The target is the small ribosomal subunit protein uS19 from Leptospira biflexa serovar Patoc. Its binding site combines a lysine-rich helix with neighbouring strands and loops that carry aromatic and other nonpolar side chains.

Target sequence: MARSLKKGPFIDDHLMKKITKLNSEGKKTPFKSWSRRSTIYPDMIGHTVMIHNGKAFVPVYVNENMIGHKLGEFAPTRTFKGHGGDKKVAKK

The binder is an antibody Fv, which starts as: VH: EVQLVQSGAEVKKPGSSVKVSCKASGGTDDDYEDSWVRQAPGQGLEWMGVIAAEYGSDNYAQKFQGRVTITADESTSTAYMELSSLRSEDTAVYYCARELLTETHLEYWGQGTLVTVSS VL: NFMLTQPHSVSESPGKTVTISCTRSSGSIGLFDVQWYQQRPGSAPTTVIYEDKKRPSGVPDRFSGSIDSSSNSASLTISGLKTEDEADYYCQSYDGSLLDVVFGGGTKLTVL

Predicted complex (target, then binder):
């Protein structure tokens, strides 16, 4: 039962904050995100994240088989190029 | 505390365009979206569309698709809404409103901009 | 597309309790957050309830929100009604396809 510092694959802070808030409230309300580069964590199971693919938001329902993959893998576009998961020159 | 200050009232002719500005001051580290909402005289609130300026992303209500363009200039913290092919029914007060993306409501509202379309 | 239907007007005496309903025409009311906005004449709307039941800082606890899954509706309840509560009230939620914002038609509250 030791306290541990958890290290894991990349996930944007605002995405984890939103998931943590929804889980603490017992809610599965769909929400928008541009964070294509974030890794899917177990905390996300059962949530629907609307992921932008450069043209539109694609609903991504998270299940156990998706853990460890990037969110953007599940929101493809026929013509998508470049930086669909990142903020422009803004922070974080 | 975010404050949203909008440009002044405008009188326009049918068929023309209007561009309303919304300058944000104050701020937070949270991600946000800016929506545009209008209200015709004596009528309810009508959502027009939204921009997530930091992500270069926008979305429009179907009713306004093709006539509205929402943009932003991050260097001046200013969002813009342009409505083209104006008609008399576009006479309304136009609001900008900001939602912080970790909260699910339009928390900050501009003072409104009256646009009057008359011949 | 769906609609949020509110009564056009409600009225009640000072000190009493009023409830304003907001019925969703399709999809579950409980799936998406519901907000309530107050708009006094000549002013921009302000939030009185968000995320179904939460009050922003500065909103009195006599304002409350609730969800009724059986009638597929949300409600705003104002207890201890004051004359300053006279305003238009709008519910708001989201379309599931693009998370578009949808407002109810609005309710004029008169405090007699």
């Amino acid at each position: 039962m030791a306290r541990s510092l958890k290290k894991g694959p990349f996930i944007d802070d605002h995405l984890m904050k939103k998931i943590t808030k929804l889980n603490s409230e017992g809610k599965k309300t769909p929400f928008k995100s541009w964070s294509r580069r974030s890794t899917i964590y177990p905390d996300m199971i059962g949530h629907t994240v609307m992921i932008h693919n450069g043209k539109a938001f694609v609903p991504v329902y998270v299940n156990e088989n998706m853990i460890g993959h990037k969110l953007g893998e599940f929101a493809p576009t026929r013509t998508f190029k470049g930086h669909g998961g990142d903020k422009k020159v803004a922070k974080k | 505390e975010v404050q949203l200050v909008q440009s002044g009232a405008e009188v326009k002719k049918p068929g023309s365009s209007v561009k309303v500005s919304c300058k944000a001051s104050g701020g937070t580290d949270d991600d946000y979206e800016d929506s545009w909402v209008r209200q015709a005289p004596g009528q309810g609130l009508e959502w027009m569309g939204v921009i997530a300026a930091e992500y270069g992303s926008d979305n429009y209500a179907q009713k306004f698709q093709g006539r509205v363009t929402i943009t932003a200039d991050e260097s001046t913290s200013t969002a813009y809404m342009e409505l083209s092919s104006l008609r008399s029914e576009d006479t309304a007060v136009y609001y900008c409103a900001r939602e912080l993306l970790t909260e699910t409501h339009l928390e900050y509202w501009g003072q409104g901009t009256l646009v009057t379309v008359s011949s | 597309n769906f609609m949020l239907t509110q009564p056009h007007s409600v009225s009640e005496s000072p000190g009493k309790t009023v409830t304003i309903s907001c019925t969703r025409s399709s999809g579950s009311i409980g799936l998406f957050d519901v907000q309530w906005y107050q708009q006094r004449p000549g002013s921009a709307p302000t939030t009185v309830i968000y995320e179904d039941k939460k009050r922003p800082s500065g909103v009195p606890d006599r304002f409350s929100g609730s969800i009724d899954s059986s009638s597929n509706s949300a409600s705003l309840t104002i207890s201890g009604l004051k004359t300053e509560d006279e305003a238009d009230y709008y519910c708001q939620s989201y379309d599931g396809s693009l998370l578009d914002v949808v407002f109810g038609g609005g309710t004029k509250l008169t405090v007699l």

All structures and binding outcomes described here are computational predictions, not measurements. Numbering is sequential along each chain; binder residues are marked VH or VL, and unmarked residues belong to the target. Each variant is compared with the parent sequence, meaning the best design so far.

In the starting model, VH E33, VH A52, VH Y55, VH S57 and VH L101 gather around W34. VL L99 rests against F31, K32 and M50, while VL L31 and VL F32 cover P30. Salt bridges link the binder to K17, K21, E25, K27 and K32.

The substitution VL L99F, in CDR-L3, ranks lower than the starting design. Leucine fits against F31, K32 and M50, whereas the phenylalanine variant has no reliable placement on the target. A rigid ring may be hard to accommodate in this setting, even though it keeps the position hydrophobic.

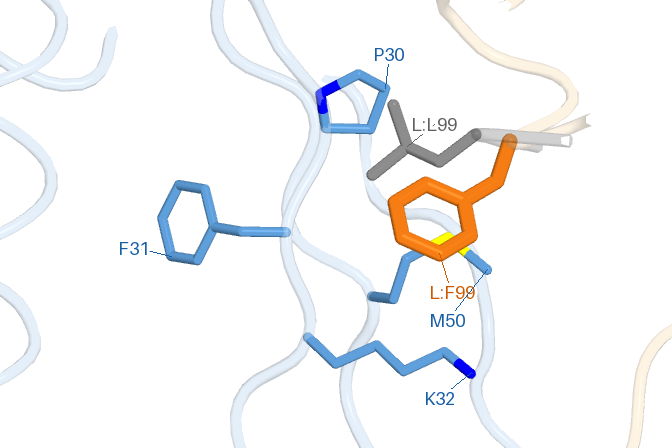
VL L99F near P30, F31, K32 and M50, with the old binder overlaid on the new pose, the old side chain gray, the new one orange and target residues blue. Here and below, any dashes link polar atoms that lie close in one sampled model; the text follows the consensus of the predictions, so the two can differ.

VH E33D, in CDR-H1, is a predicted loss. The glutamate forms a salt bridge with K32 and lies against W34. Aspartate keeps the charge but is one methylene shorter, so it may reach less well from this arrangement; the variant's pose is too uncertain to confirm that.

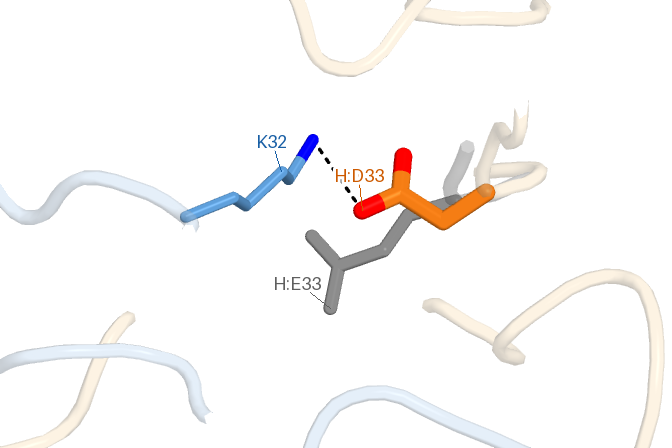
VH E33D beside K32, with the old binder overlaid on the new pose.

At the same position, VH E33L is expected to reduce affinity. Leucine could offer W34 a nonpolar surface, but it cannot pair with K32, and no dependable binding mode emerges. Losing the charge is a plausible cause, although the aspartate result suggests that charge alone is not enough.

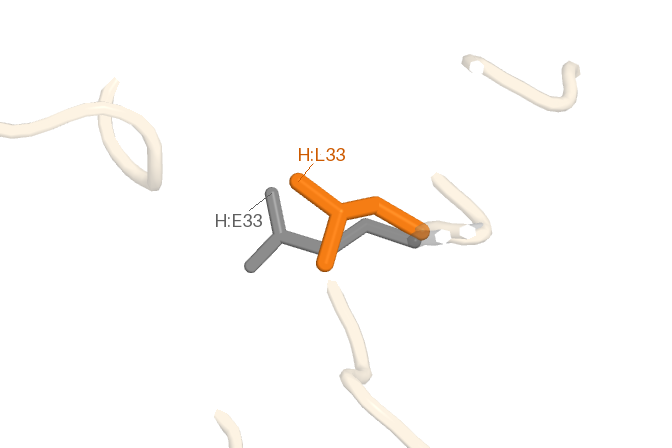
VH E33L, with the old binder overlaid on the new pose and no target residue near enough to draw.

With VH A52N, in CDR-H2, the modelled interface improves slightly. Asparagine touches W34 as alanine does, while VH S57 gives up its packing against that ring. A small amide may fill the space beside the indole a little better, but the contacts do not clearly explain the gain. This variant becomes the parent sequence.

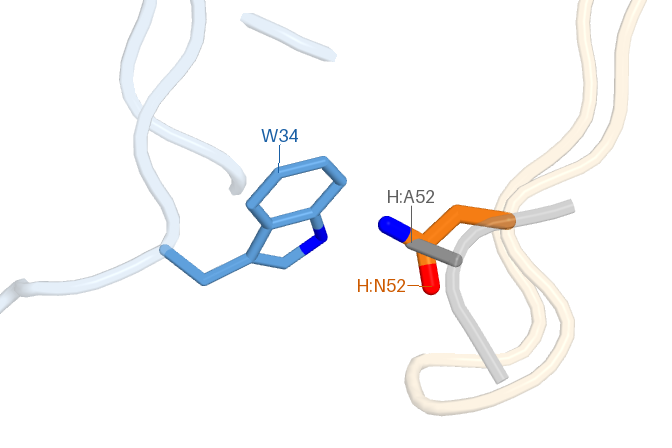
VH A52N next to W34.

Combining VH S57V in CDR-H2 with VL L31F in CDR-L1 gives a large predicted loss. In the parent sequence, the serine lies against H52 and the leucine makes a backbone hydrogen bond to T29. Both replacements add bulk and could crowd their loops, but the complex is poorly defined and the two effects cannot be separated here.

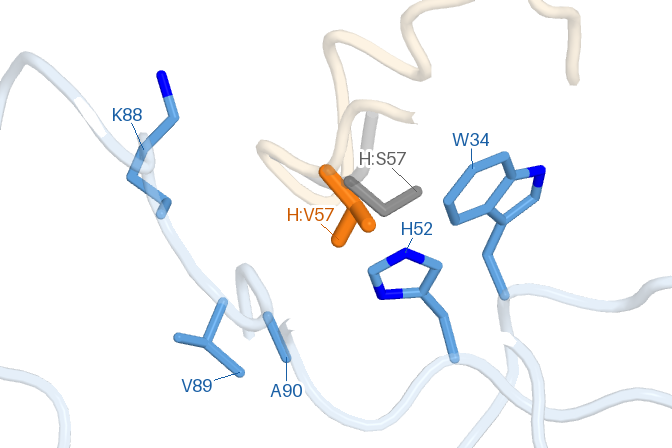
VH S57V with W34, H52, K88, V89 and A90, the old binder superimposed on the new pose.

VL D33F in CDR-L1, together with VL L99S, is predicted to destabilize the complex severely. The aspartate pairs with K27, and the leucine now spans P30, F31, K32 and M50. The variant, which cannot be placed with confidence, gives up both a complementary charge and a hydrophobic contact surface. Either could account for the result.

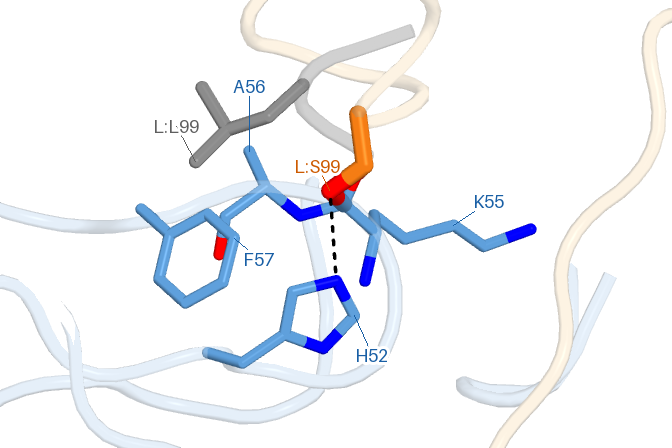
VL L99S with H52, K55, A56 and F57, the old binder superimposed on the new pose.

The variant carrying VH Y55V in CDR-H2 and VL F32Y in CDR-L1 ranks far lower. The original rings contact W34 and P30, respectively. Valine offers much less surface to a tryptophan, and tyrosine brings a hydroxyl to a nonpolar contact. Without a trustworthy pose, neither substitution can be singled out.

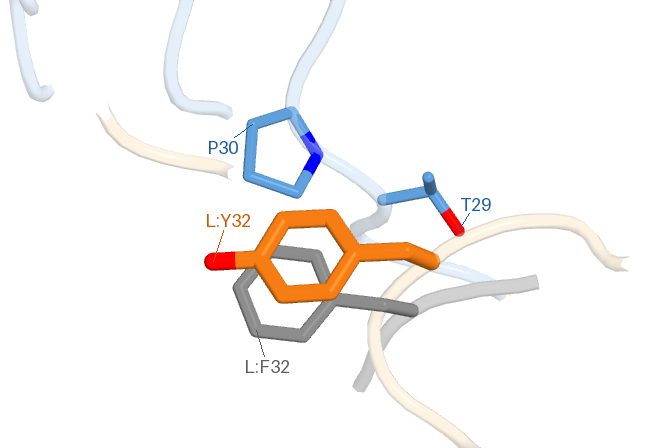
VL F32Y beside T29 and P30.

On its own, VL L31F is a predicted loss. The parent's backbone hydrogen bond to T29 does not require leucine as such, yet the variant finds no settled orientation. The larger ring may disturb how CDR-L1 sits. The earlier pairing fares worse still, suggesting that VH S57V adds a cost of its own.

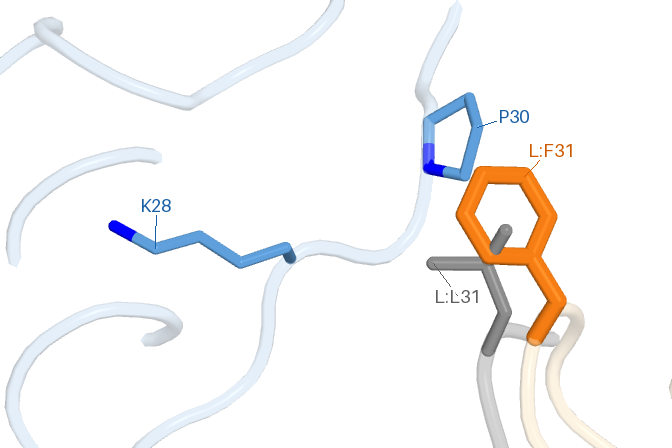
VL L31F beside K28 and P30.

When VH Y55W is paired with VH L101D in CDR-H3, the modelled interface deteriorates sharply. Both parent residues lean on W34. Tryptophan may be too large for its slot, and aspartate would be costly to desolvate beside an aromatic ring. Both explanations are tentative because the new contacts are unresolved.

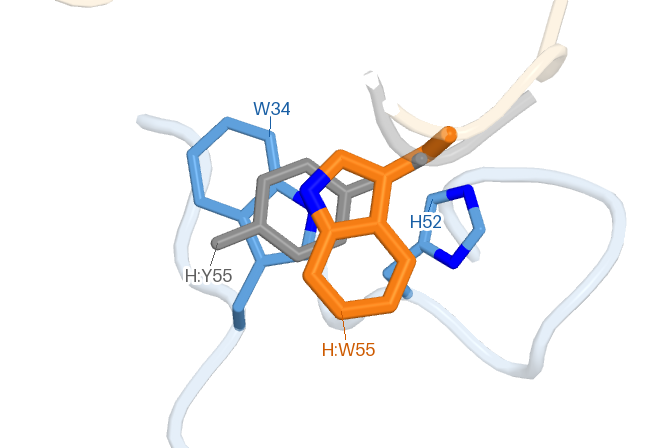
VH Y55W near W34 and H52, with the old binder overlaid on the new pose.

VL L99D is expected to reduce affinity greatly. It puts a short, charged side chain where leucine covers P30, F31, K32 and M50, and no convincing complex results. Despite the nearby lysine, this patch appears to need nonpolar coverage, which also fits the result for the pair containing VL L99S.

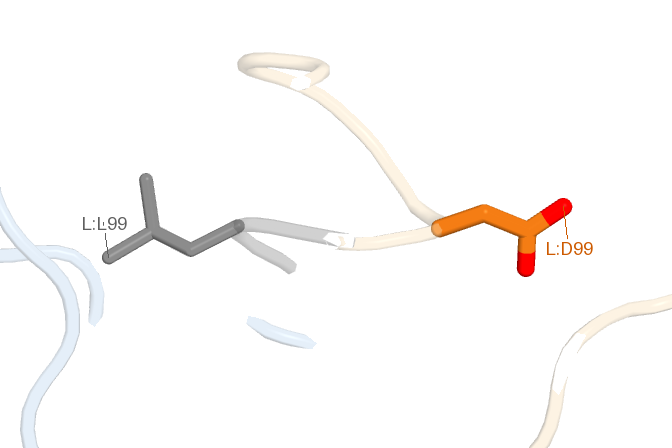
VL L99D, with the old binder overlaid on the new pose and no target residue within drawing distance.

VH N52I ranks far below the parent sequence. Asparagine sits against W34, while the isoleucine variant lacks a well-defined pose. Since both alanine and asparagine are accommodated, the likely difficulty is isoleucine's branching close to the backbone. Added hydrophobicity beside a tryptophan does not by itself make a better fit.

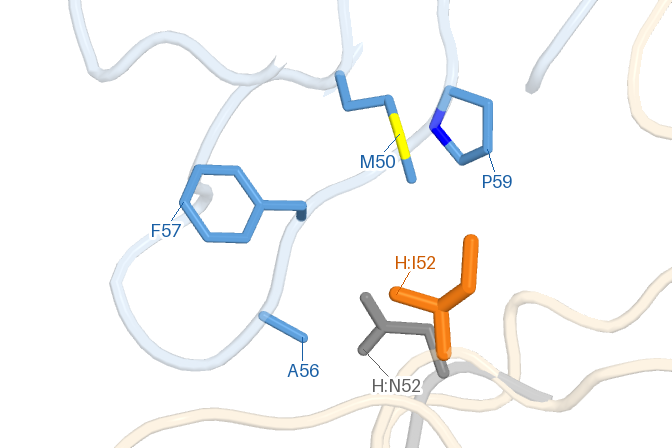
VH N52I with M50, A56, F57 and P59, the old binder superimposed on the new pose.

For VH E103G, in CDR-H3, the predicted loss is large. This glutamate pairs with K21 in the starting model but has no persistent target contact in the parent sequence, so direct contacts do not explain the result. Glycine may loosen the loop, or the missing charge may lessen attraction to the lysine-rich helix. The variant's placement is uncertain.

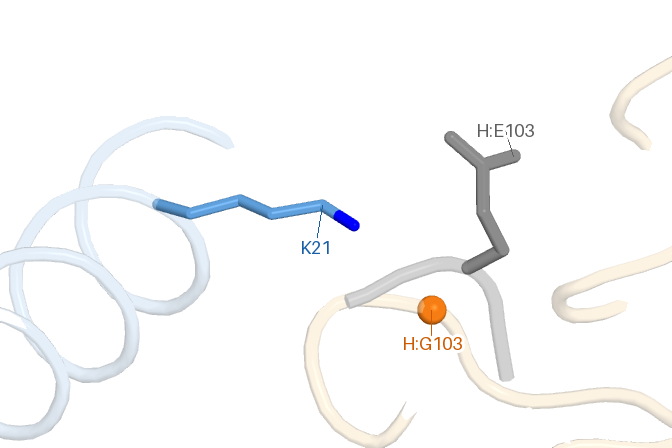
VH E103G near K21.

VH D58T in CDR-H2, combined with VL L99F, is predicted to stabilize the complex. VH T58 makes a backbone hydrogen bond to H52, where the aspartate has no lasting contact. VL F99 retains leucine's four partners and also reaches F57. The pose shifts: VH D31 packs against H14, VH E33 hydrogen-bonds to W34, and VH V50 meets the same ring. In exchange, the contacts of VH S57 with H52, VH L101 with W34 and VL L31 with T29 disappear.

Because VL L99F alone ranks lower in the starting design, its effect seems to depend on its surroundings, perhaps on room opened by the shift. VH D58T is not tested alone, so the credit belongs to the pair. Both substitutions pass into the parent sequence.

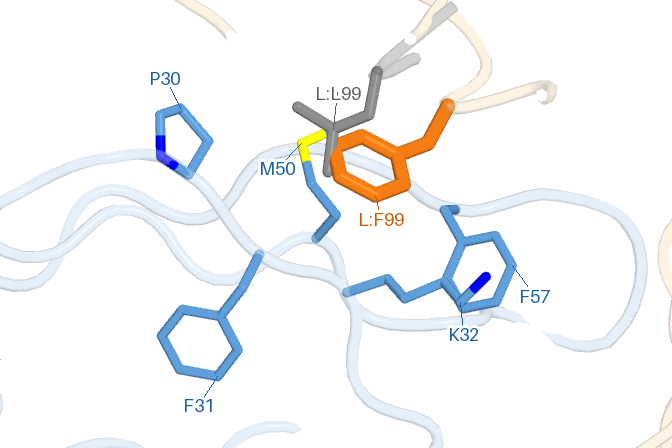
VL L99F among P30, F31, K32, M50 and F57.

With VH E54D and VH S57Y, both in CDR-H2, the modelled interface deteriorates greatly. In the parent sequence, VH E54 forms a salt bridge with R37 and VH S57 again lies against W34. A shorter acid may fall short of the arginine, and tyrosine may crowd the tryptophan. The model offers no firm pose to distinguish these possibilities.

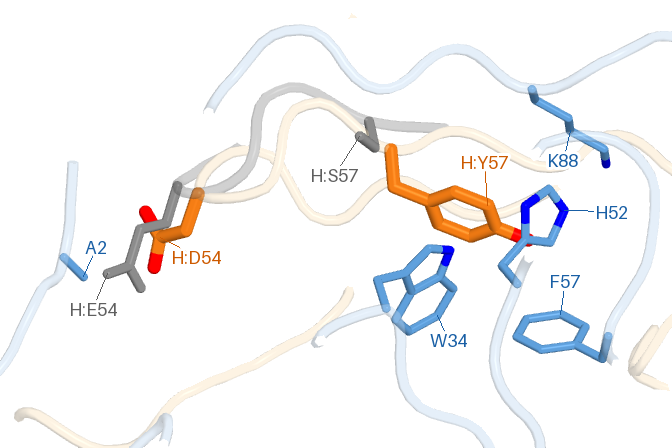
VH S57Y and VH E54D with A2, W34, H52, F57 and K88, the old binder superimposed on the new pose.

VH S57G is a predicted gain. Serine packs against W34, whereas glycine only grazes it, so the benefit is unlikely to come from added contact. Removing the side chain may relieve crowding or let CDR-H2 turn more easily, consistent with the poor showing of the pairs that put valine or tyrosine here. The glycine is carried forward.

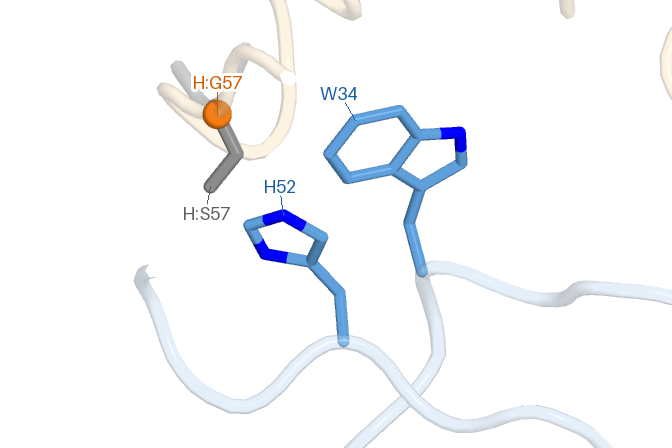
VH S57G beside W34 and H52.

Made in this parent sequence, VH E33D is expected to enhance affinity. Aspartate preserves the salt bridge with K32 and the hydrogen bond to W34, and adds packing against that ring. VH E99, in CDR-H3, also gains a salt bridge with K32. The same substitution ranks lower in the starting design, so the intervening changes may have brought the target to a distance that suits the shorter acid. It joins the parent sequence.

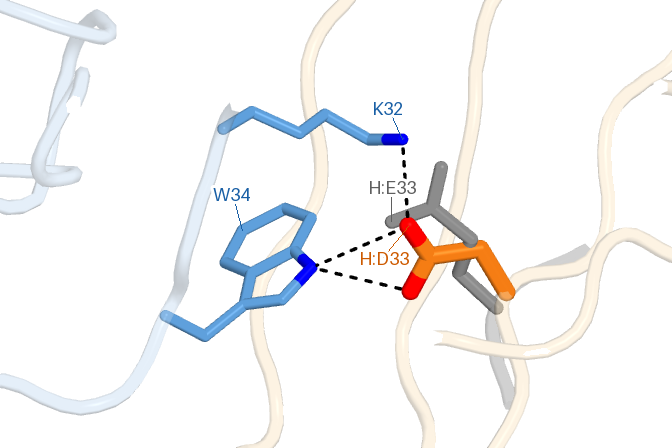
VH E33D beside K32 and W34.

VL F99I ranks lower. Phenylalanine covers P30, F31, K32 and M50, but isoleucine contacts A56 and F57 instead. VL L98 takes up P30 and F31, and VH N59 gains a hydrogen bond to the K55 backbone. These additions apparently do not offset the loss of the backbone hydrogen bonds from VH T58 to H52 and VH E103 to K18, along with the contact between VL F32 and P30. The phenylalanine stays.

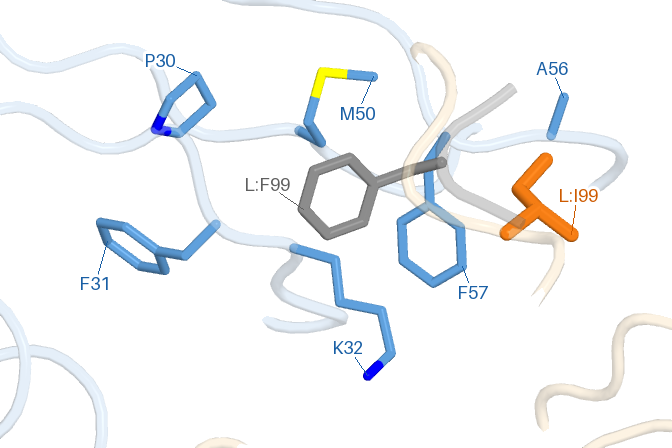
VL F99I with P30, F31, K32, M50, A56 and F57.

The best design overall carries VH E33D, VH A52N, VH S57G, VH D58T and VL L99F. It ranks far higher than the starting design, and its interface is predicted with confidence.

Final sequence: VH: EVQLVQSGAEVKKPGSSVKVSCKASGGTDDDYDDSWVRQAPGQGLEWMGVINAEYGGTNYAQKFQGRVTITADESTSTAYMELSSLRSEDTAVYYCARELLTETHLEYWGQGTLVTVSS VL: NFMLTQPHSVSESPGKTVTISCTRSSGSIGLFDVQWYQQRPGSAPTTVIYEDKKRPSGVPDRFSGSIDSSSNSASLTISGLKTEDEADYYCQSYDGSLFDVVFGGGTKLTVL

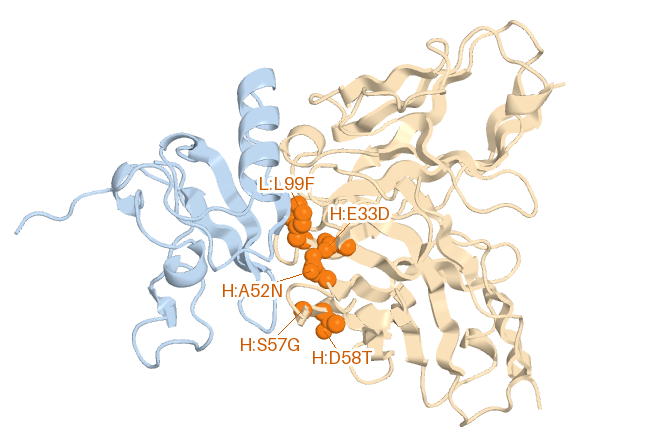
The whole final complex, with the target pale blue, the binder pale orange and the side chains that differ from the start as orange spheres.

The predictions favor a binder that surrounds W34 without crowding it. VH D33, VH V50, VH N52 and VH Y55 provide that enclosure, with the tyrosine also hydrogen-bonding to D12 and H14. Asparagine is slightly preferred to alanine at VH 52, and glycine does best at VH 57. The patch formed by P30, F31, K32 and M50 calls for a hydrophobic side chain at VL 99: leucine in the starting pose, or phenylalanine when accompanied by VH T58 and its backbone hydrogen bond to H52. VL F32 adds aromatic cover for P30.

Around these contacts, the models favor acids facing the target's lysines: VH D33 and VH E99 at K32, VH E103 and VL E51 at K21, and VL D33 and VL E51 at K27. VL K54 supplies the opposite charge for E25.

The predictions disfavor leucine at VH 33, isoleucine at VH 52, glycine at VH 103, phenylalanine at VL 31, and aspartate or isoleucine at VL 99. Enlarging VH 57 or replacing VH Y55 also looks risky, though that evidence comes only from paired substitutions. Preferences for side-chain size appear to depend on the pose, so a conservative substitution that ranks lower in one background can merit another test once the interface has moved.